# Reading a minibinder's interface with a Flavobacteriaceae porin family protein

The target is a porin family protein from Flavobacteriaceae, or possibly one domain of it. Its binding site is a largely hydrophobic face of β-strands with an adjoining loop.

Target sequence: MVNKIVLLLLLTTSLTFAQEEKIQRLQHFDKSKLRFGFYLGLNNKGYRIARTESATSTSGTGFQLGVLADYKLDNYFSVILEPGVLSTRNQLTFGETSKRTFDINNTYFHFPVSLKLNTERINNIRAFATAGLAANYNFNADDNNTKGGADPYDFSLAKTTVSAEISLGLNFYLPYFKFSPSIRGIYGINNEFNALGAEARNYGPDGFYQRAILLNLTFQ

The starting binder has 63 residues and two helices: VKILTEEEQEEADRQTKQEALKITQQAIEKLMQTDDPEEQIDIVAKAMKRMTLLLAALMIKLR

Structure prediction before any mutation:
């Protein structure tokens, strides 16, 4: 499953470069308000655990990569779509007295839609901020449901999640591309934890919300 | 800031864009060859380092 996503991303990246070259040639002769690009980066992802002293989460380091489409609305605002793969690592520990630690190594299809605000351009640099929402599909949601709830520690994660996302970054403008380092915060809105066994139900998290920081490099 | 001819600026940007694409394709190929999370992070981190150095070199030319 992860290999199919990586293959799709590879194909999409190749198509985005072909489209960007064509669009770039037309940009100064026509209504070129649409830019395509790709990004990659590293993340640190944790979880906010609600209302339990019997469960803890350890953040971990992962990576993301994807493509983007940036549609310019006016001199300062754009709408940006950033579909990609978000690979994360975490550990969840819970239990009454016999605590067990579980790997939460999730690969998501991550589809943020954001409003981008750009500052005034100073030479070839322009600061920006984004705010938006993302839909996420978790390909590993059932990895910890080993016996369908028969194991007291069995749980699953939500397959579809929604997050609020903000970012800050800098655009470095060049004649044939734009380079944009950025930092993004991801704030999960829905509870991801679904207890299936009795121990998970009694001592697992009551709420399990994504909290992540992403460091991205974007090429447009 | 160095003043490059238009032709020199276009060639430098074209080379940088091609190199950025090459770095990304190489990282994707390496990511497809491993399921080890630690290796995957190392692959992406090295790609990011190469891209940052690529940008730094270009910015020196524009100085």
């Amino acid at each position: 499953m992860v290999n199919k996503i990586v293959l799709l991303l590879l194909l999409t990246t190749s198509l985005t470069f072909a489209q960007e070259e064509k669009i770039q040639r037309l940009q100064h002769f026509d209504k070129s308000k649409l830019r395509f690009g790709f990004y990659l980066g590293l993340n640190n992802k944790g979880y906010r655990i609600a209302r339990t002293e019997s469960a803890t989460s350890t953040s971990g380091t992962g990576f993301q990569l994807g493509v983007l489409a940036d549609y310019k609305l006016d001199n300062y605002f754009s709408v940006i779509l950033e579909p990609g793969v978000l690979s994360t690592r975490n550990q969840l520990t819970f239990g009454e007295t016999s605590k067990r630690t579980f790997d939460i190594n999730n690969t998501y299809f991550h589809f943020p839609v954001s409003l981008k605000l750009n500052t005034e351009r100073i030479n070839n640099i322009r600061a920006f901020a984004t705010a938006g929402l993302a839909a996420n599909y978790n390909f590993n949601a059932d990895d910890n449901n080993t016996k369908g709830g028969a194991d007291p520690y069995d749980f699953s994660l939500a397959k579809t999640t929604v997050s609020a996302e903000i970012s800050l970054g800098l655009n470095f403008y060049l004649p044939y591309f734009k380079f944009s380092p950025s930092i993004r915060g991801i704030y999960g809105i829905n509870n991801e934890f679904n207890a299936l066994g009795a121990e998970a139900r009694n001592y697992g998290p009551d709420g399990f919300y994504q909290r992540a920081i992403l460091l991205n490099l974007t090429f447009q | 800031v160095k003043i490059l001819t238009e032709e020199e600026q276009e060639e430098a940007d074209r080379q940088t864009k091609q190199e950025a694409l090459k770095i990304t394709q190489q990282a994707i190929e390496k990511l497809m060859q491993t399921d080890d999370p630690e290796e995957q992070i190392d692959i992406v981190a090295k790609a990011m380092k190469r891209m940052t150095l690529l940008l730094a070199a270009l910015m020196i030319k524009l100085r």

Helix 1 runs from the target's loop residues P175 and Y176 past F177, F219 and F38. Helix 2 returns from target R89 across F63, G41 and L40 to F179 and L174.

All structures and binding outcomes here are model predictions rather than measurements. Each variant mutates the binder and is compared with the reference, the best design so far.

## 1. L21Q

What happens when a helix 1 leucine becomes a polar glutamine?

Result: The variant scores above the starting design and becomes the reference. The side chain moves from target F17 to target F38, on the strand face. Binder R14 also replaces E10 as the hydrogen-bond partner of target Y176, so the benefit may come from a small resettling of the helix.

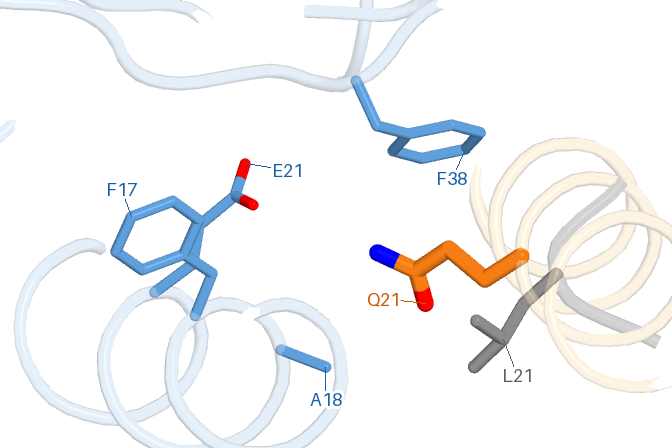
L21Q near target F17 and F38, with the old side chain gray, the new one orange and target residues blue. Each close-up shows one of several predicted models, with close polar atoms joined by dashes; only those that persist from model to model count as bonds in the text.

## 2. D13S + K17M

Does helix 1 need these charges beside the target loop?

Result: The variant is expected to be a much stronger binder, and both mutations are kept. K17 hydrogen-bonded to the backbone of target Y176 and touched F177. Now S13 bonds to that backbone, while M17 nestles among target F38, Y176, F177 and F219. Binder E10 and R14 lose contact with Y176. A flexible, uncharged methionine plausibly suits this aromatic cluster, though the two mutations share the credit.

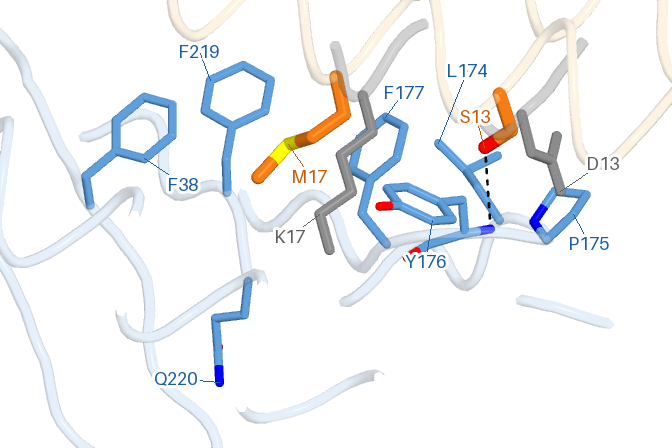
D13S + K17M with target F38, Y176, F177 and F219.

## 3. L58F + L62T

How does the end of helix 2 take an aromatic ring and a small polar residue?

Result: It scores below the reference. Position 58 trades target F177 for L174, and T62 gives up the leucine's contact with target P175. Helix 2 may therefore hold the loop region less well.

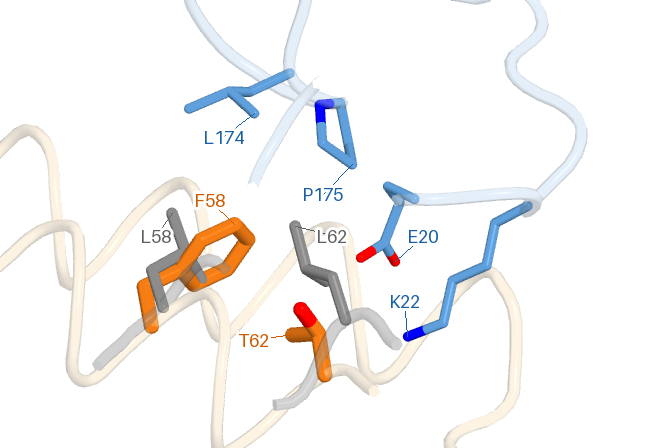
L58F + L62T near target L174 and P175, with the old binder overlaid on the new pose.

## 4. Q21A + V44P + M48L + L62V

What follows from changing both helices, including a proline within helix 2?

Result: A weaker binder is expected. The pose changes: positions 44 and 48 leave target G41 and L42, with P44 lying against target F63, V85 and T107, and L48 against F63 and L65. Binder A21 loses target F38, and V62 shifts to F177. Proline disrupts helical hydrogen bonding, making it a plausible but unproven cause.

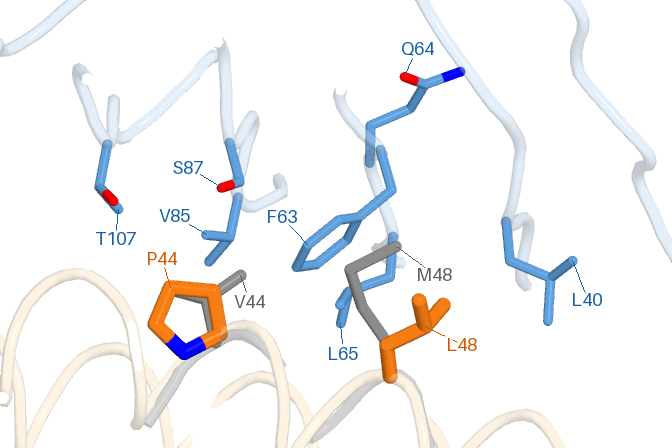
V44P + M48L near target L40, F63, L65 and V85, with the old binder overlaid on the new pose.

## 5. Q25Y

Is there a use for tyrosine beside the target's N-terminal stretch?

Result: The variant scores level with the reference, which stays. Q25 touched target L11, whereas Y25 finds no lasting partner. That contact apparently matters little.

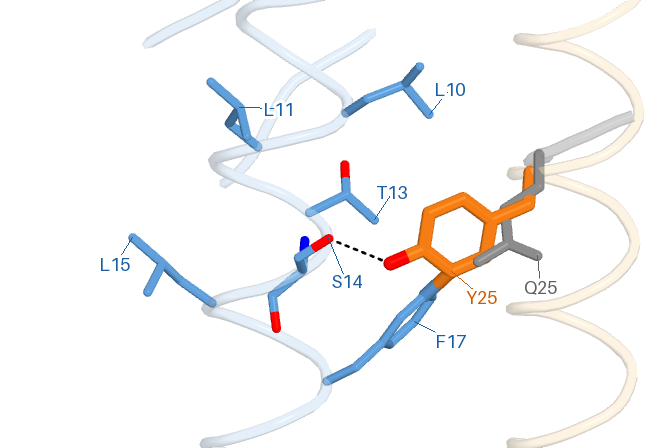
Q25Y near target L10, L11 and S14.

## 6. I41L + L55F

What if two hydrophobic side chains on helix 2 change shape?

Result: Predicted binding is about the same. L41 keeps target T61 and G62 but loses L42 and F63. Binder F55 keeps target F179, exchanging F177 and F219 for F172 and L174. The gains and losses may cancel.

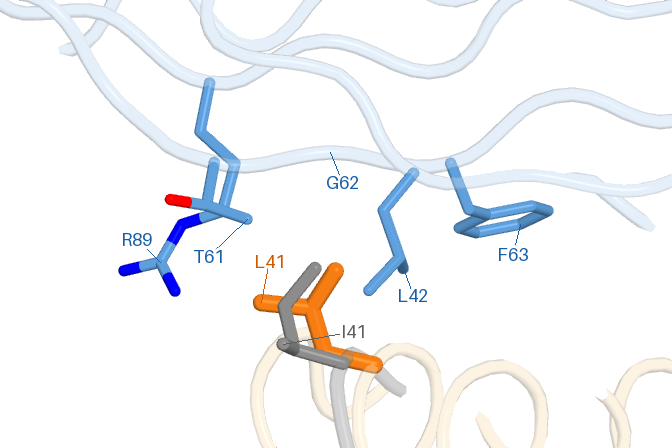
I41L with target L42, T61, G62 and F63.

## 7. E10I + L31I + P37I + T52I

How does the binder fare with isoleucines spread along both helices?

Result: It scores above the reference, and all four mutations carry forward. I52 rests on target L217, which threonine only grazed, and binder E38 gains a salt bridge to target R89. Binder I31 and I37 retain target F63 and R89 respectively, while I10 stays marginal. The added packing and charge pairing may explain the gain, but no mutation is isolated.

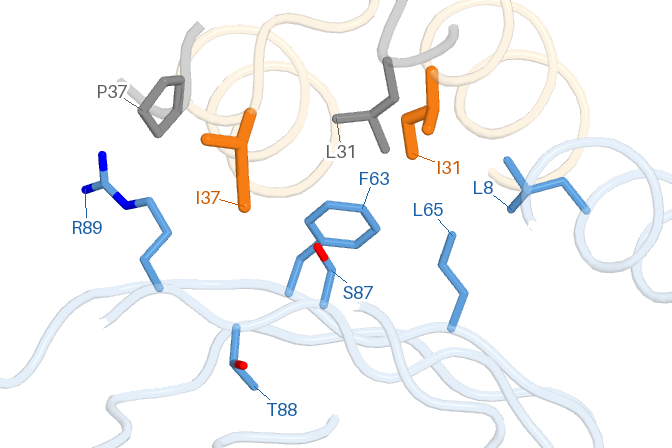
L31I + P37I with target F63, S87, T88 and R89.

## 8. Q21W + V44E + A45F

Can the strand face accommodate two large rings and a charge?

Result: The variant is expected to bind more weakly. W21 still meets target F38, binder F45 gains target L42, and binder E44 hydrogen-bonds to the backbone of target G41. However, that glutamate sits among target L40, L42 and F63, where the cost of burying a charge could outweigh the new contacts.

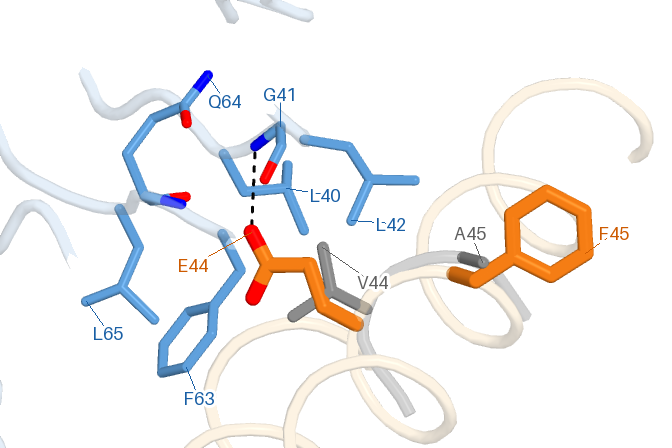
V44E + A45F with target L40, G41, L42 and F63.

## 9. I28L + D35E + I41V

Do conservative swaps in and around the turn between the helices matter?

Result: The variant scores about the same and is not kept. L28 adds target T12 and L65, while binder E35 drifts from target M1. Binder V41 keeps target T61 and G62 but loses R89. This region seems to tolerate similar side chains.

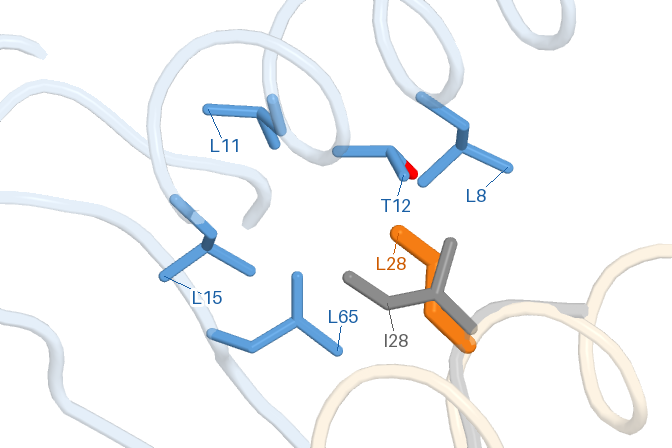
I28L with target L8, T12 and L65.

## 10. T16V + M51I

What do valine and isoleucine offer beside the target's phenylalanines?

Result: Expected binding hardly changes. V16 touches target F177 as threonine did, and binder I51 inherits methionine's partners, target L40 and F219. Elsewhere, binder M59 gains target F172 while binder A20, V44 and M48 lose some packing.

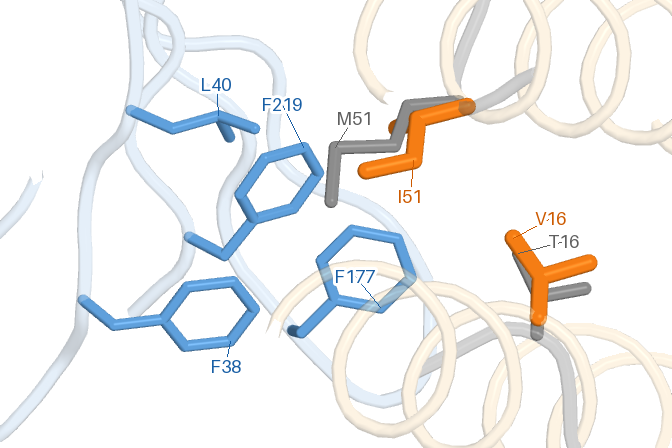
T16V + M51I with target L40, F177 and F219.

## 11. M51I

What does this isoleucine do alone?

Result: Again the variant is on a par with the reference. I51 covers target L40 and F219, so either side chain appears adequate. Comparison with the previous variant suggests that T16V is also roughly neutral.

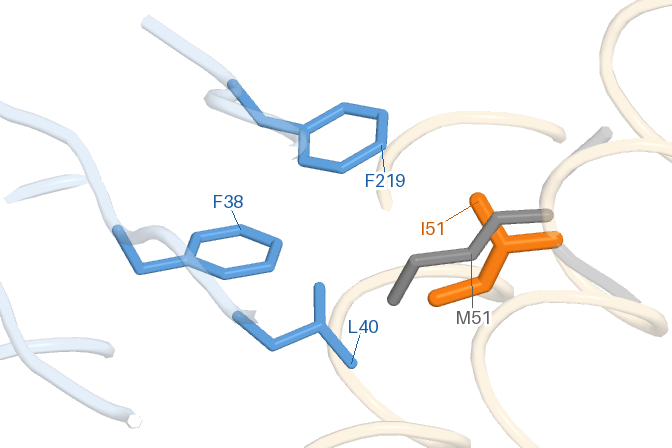
M51I with target F38, L40 and F219.

## 12. I41V + M51I

Does shortening position 41 alter that picture?

Result: No appreciable change is predicted, and the reference stands. V41 holds target T61 and G62 without reaching R89, while binder I37 picks up target S87. Since M51I alone is neutral, isoleucine's extra carbon at 41 seems dispensable.

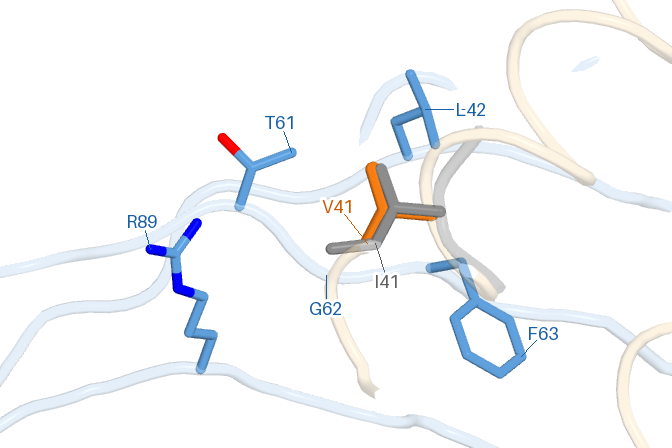
I41V with target T61, G62 and R89.

## 13. V1G + I41V + L55I

What if the same valine comes with an N-terminal glycine and an isoleucine at 55?

Result: This variant is expected to be a stronger binder and becomes the reference. I55 has the same partners as leucine, target F177, F179 and F219, and position 1 stays off the interface. Binder I37 gains target T88, and binder M59 gains target F172. Those gains also appeared in neutral variants, so the contacts do not explain the improvement. I41V's earlier neutrality points tentatively to L55I or V1G.

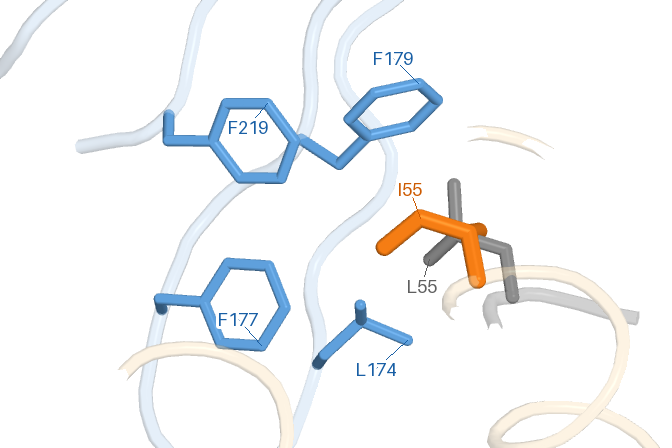
L55I with target L174, F177, F179 and F219.

## 14. Q9L + E38S + V44L + M51F

How do three larger hydrophobic residues combine with the removal of a charge?

Result: The variant scores below the reference. S38 replaces the salt bridge to target R89 with a hydrogen bond. Binder L44 trades target L42 for L40, and binder F51 adds target L217 while binder I55 loses target F219. Binder L9 remains peripheral. Crowding or the lost charge pair could be responsible.

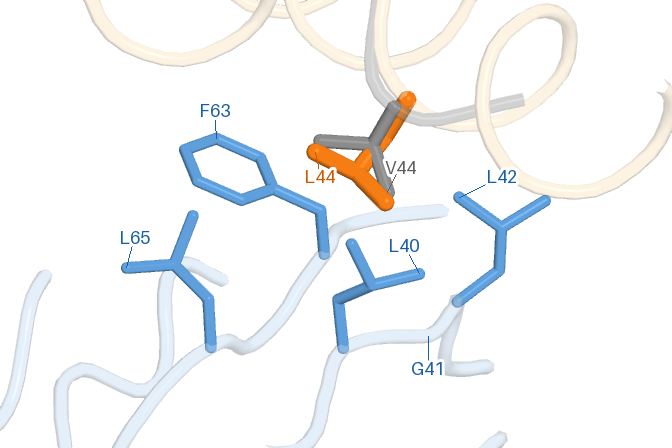
V44L with target L40, G41, L42 and F63.

## 15. Q9K + Q21F + I37P + M51I

What happens when proline returns to 37 alongside three other mutations?

Result: It scores much like the reference, which is retained. P37 keeps target R89 but loses S87 and T88, so those contacts appear optional. Binder F21 and I51 keep their predecessors' partners, and binder K9 only brushes target P175.

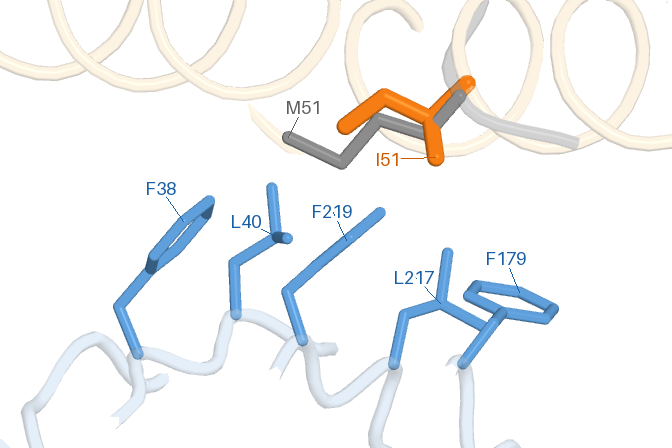
M51I with target L40, L217 and F219.

## 16. S13E + Q21F + I28A

How does helix 1 respond to an acid at 13, a ring at 21 and a small residue at 28?

Result: A much weaker binder is expected. E13 keeps the backbone hydrogen bond to target Y176 and adds L174 and F177, but binder R14 and M17 lose their packing on Y176. Binder A28 no longer reaches target L65. Q21F, still on target F38, was tolerated in the previous combination, so a bulky charge beside the loop or the gap at 28 is the likelier cause.

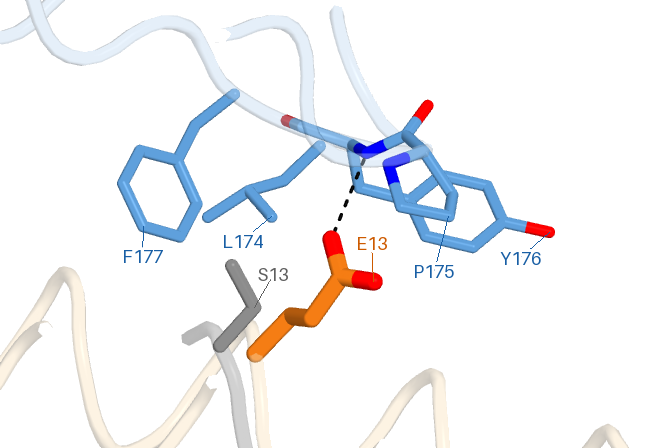
S13E with target L174, P175, Y176 and F177.

## 17. S13N + L58M

Can asparagine and methionine stand in for serine and leucine at the target loop?

Result: The variant scores below the reference. N13 lacks serine's hydrogen bond to target Y176, and binder M58 loses target L174 and F177. Binder M59 and L62 also shed contacts nearby, suggesting that both helices loosen around the loop.

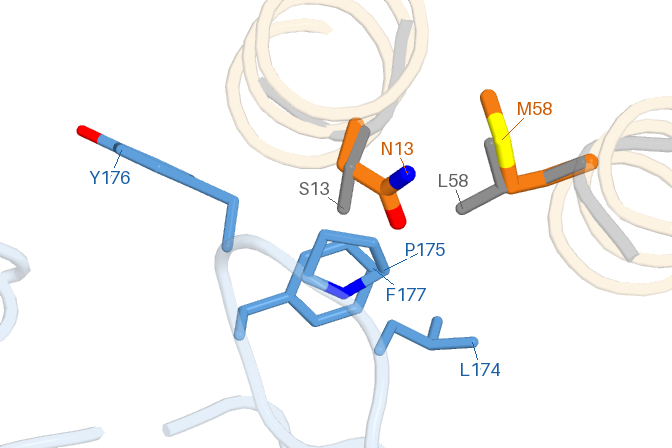
S13N + L58M with target L174, P175, Y176 and F177.

## 18. M17I + A47F

What comes of a branched residue at 17 and a ring at 47?

Result: The variant scores far below the reference. I17 touches the same target aromatics as methionine, while binder F47 makes no stable contact where alanine grazed target L40. The contacts do not account for so large a drop. Isoleucine may fit the cluster less well, but either mutation could be responsible.

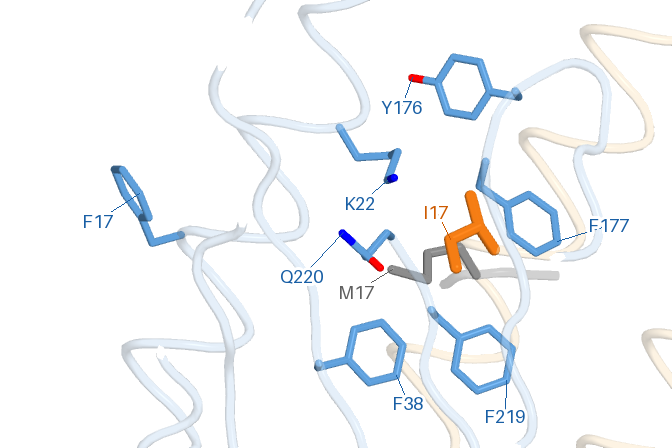
M17I with target F38, Y176, F177 and F219.

## The best design

Variant 13 is the best overall, scoring far above the start with a confidently predicted interface. It carries V1G + E10I + D13S + K17M + L21Q + L31I + P37I + I41V + T52I + L55I.

Final sequence: GKILTEEEQIEASRQTMQEAQKITQQAIEKIMQTDDIEEQVDIVAKAMKRMILLIAALMIKLR

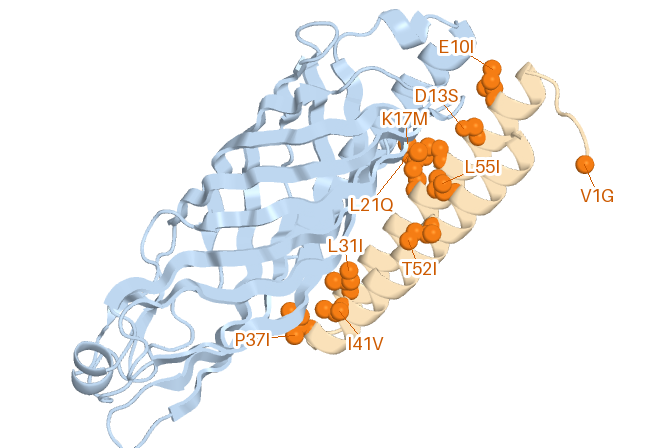
The final complex, with the target pale blue, the binder pale orange and side chains that differ from the start as orange spheres.

## What this target wants

On helix 1, the predictions favor a small serine at 13 bonding to the backbone of target Y176, with methionine at 17 among target F38, Y176, F177 and F219. Glutamine is preferred to leucine at 21, and isoleucine or leucine at 28 reaches target L65.

On helix 2, they favor mostly aliphatic side chains. Binder V44 and M48 cover the area around target G41, methionine or isoleucine at 51 meets target L40 and F219, and binder I52 meets target L217. Binder I55, L58 and L62 follow the surface from target F179 to P175. At the other end, binder E38 pairs with target R89.

The predictions disfavor variants with larger residues at 13, proline, glutamate or leucine at 44, or replacements for L58. They also disfavor M17I + A47F and the combination that shrinks 28 to alanine. These mutations all came in groups, so their individual effects remain uncertain.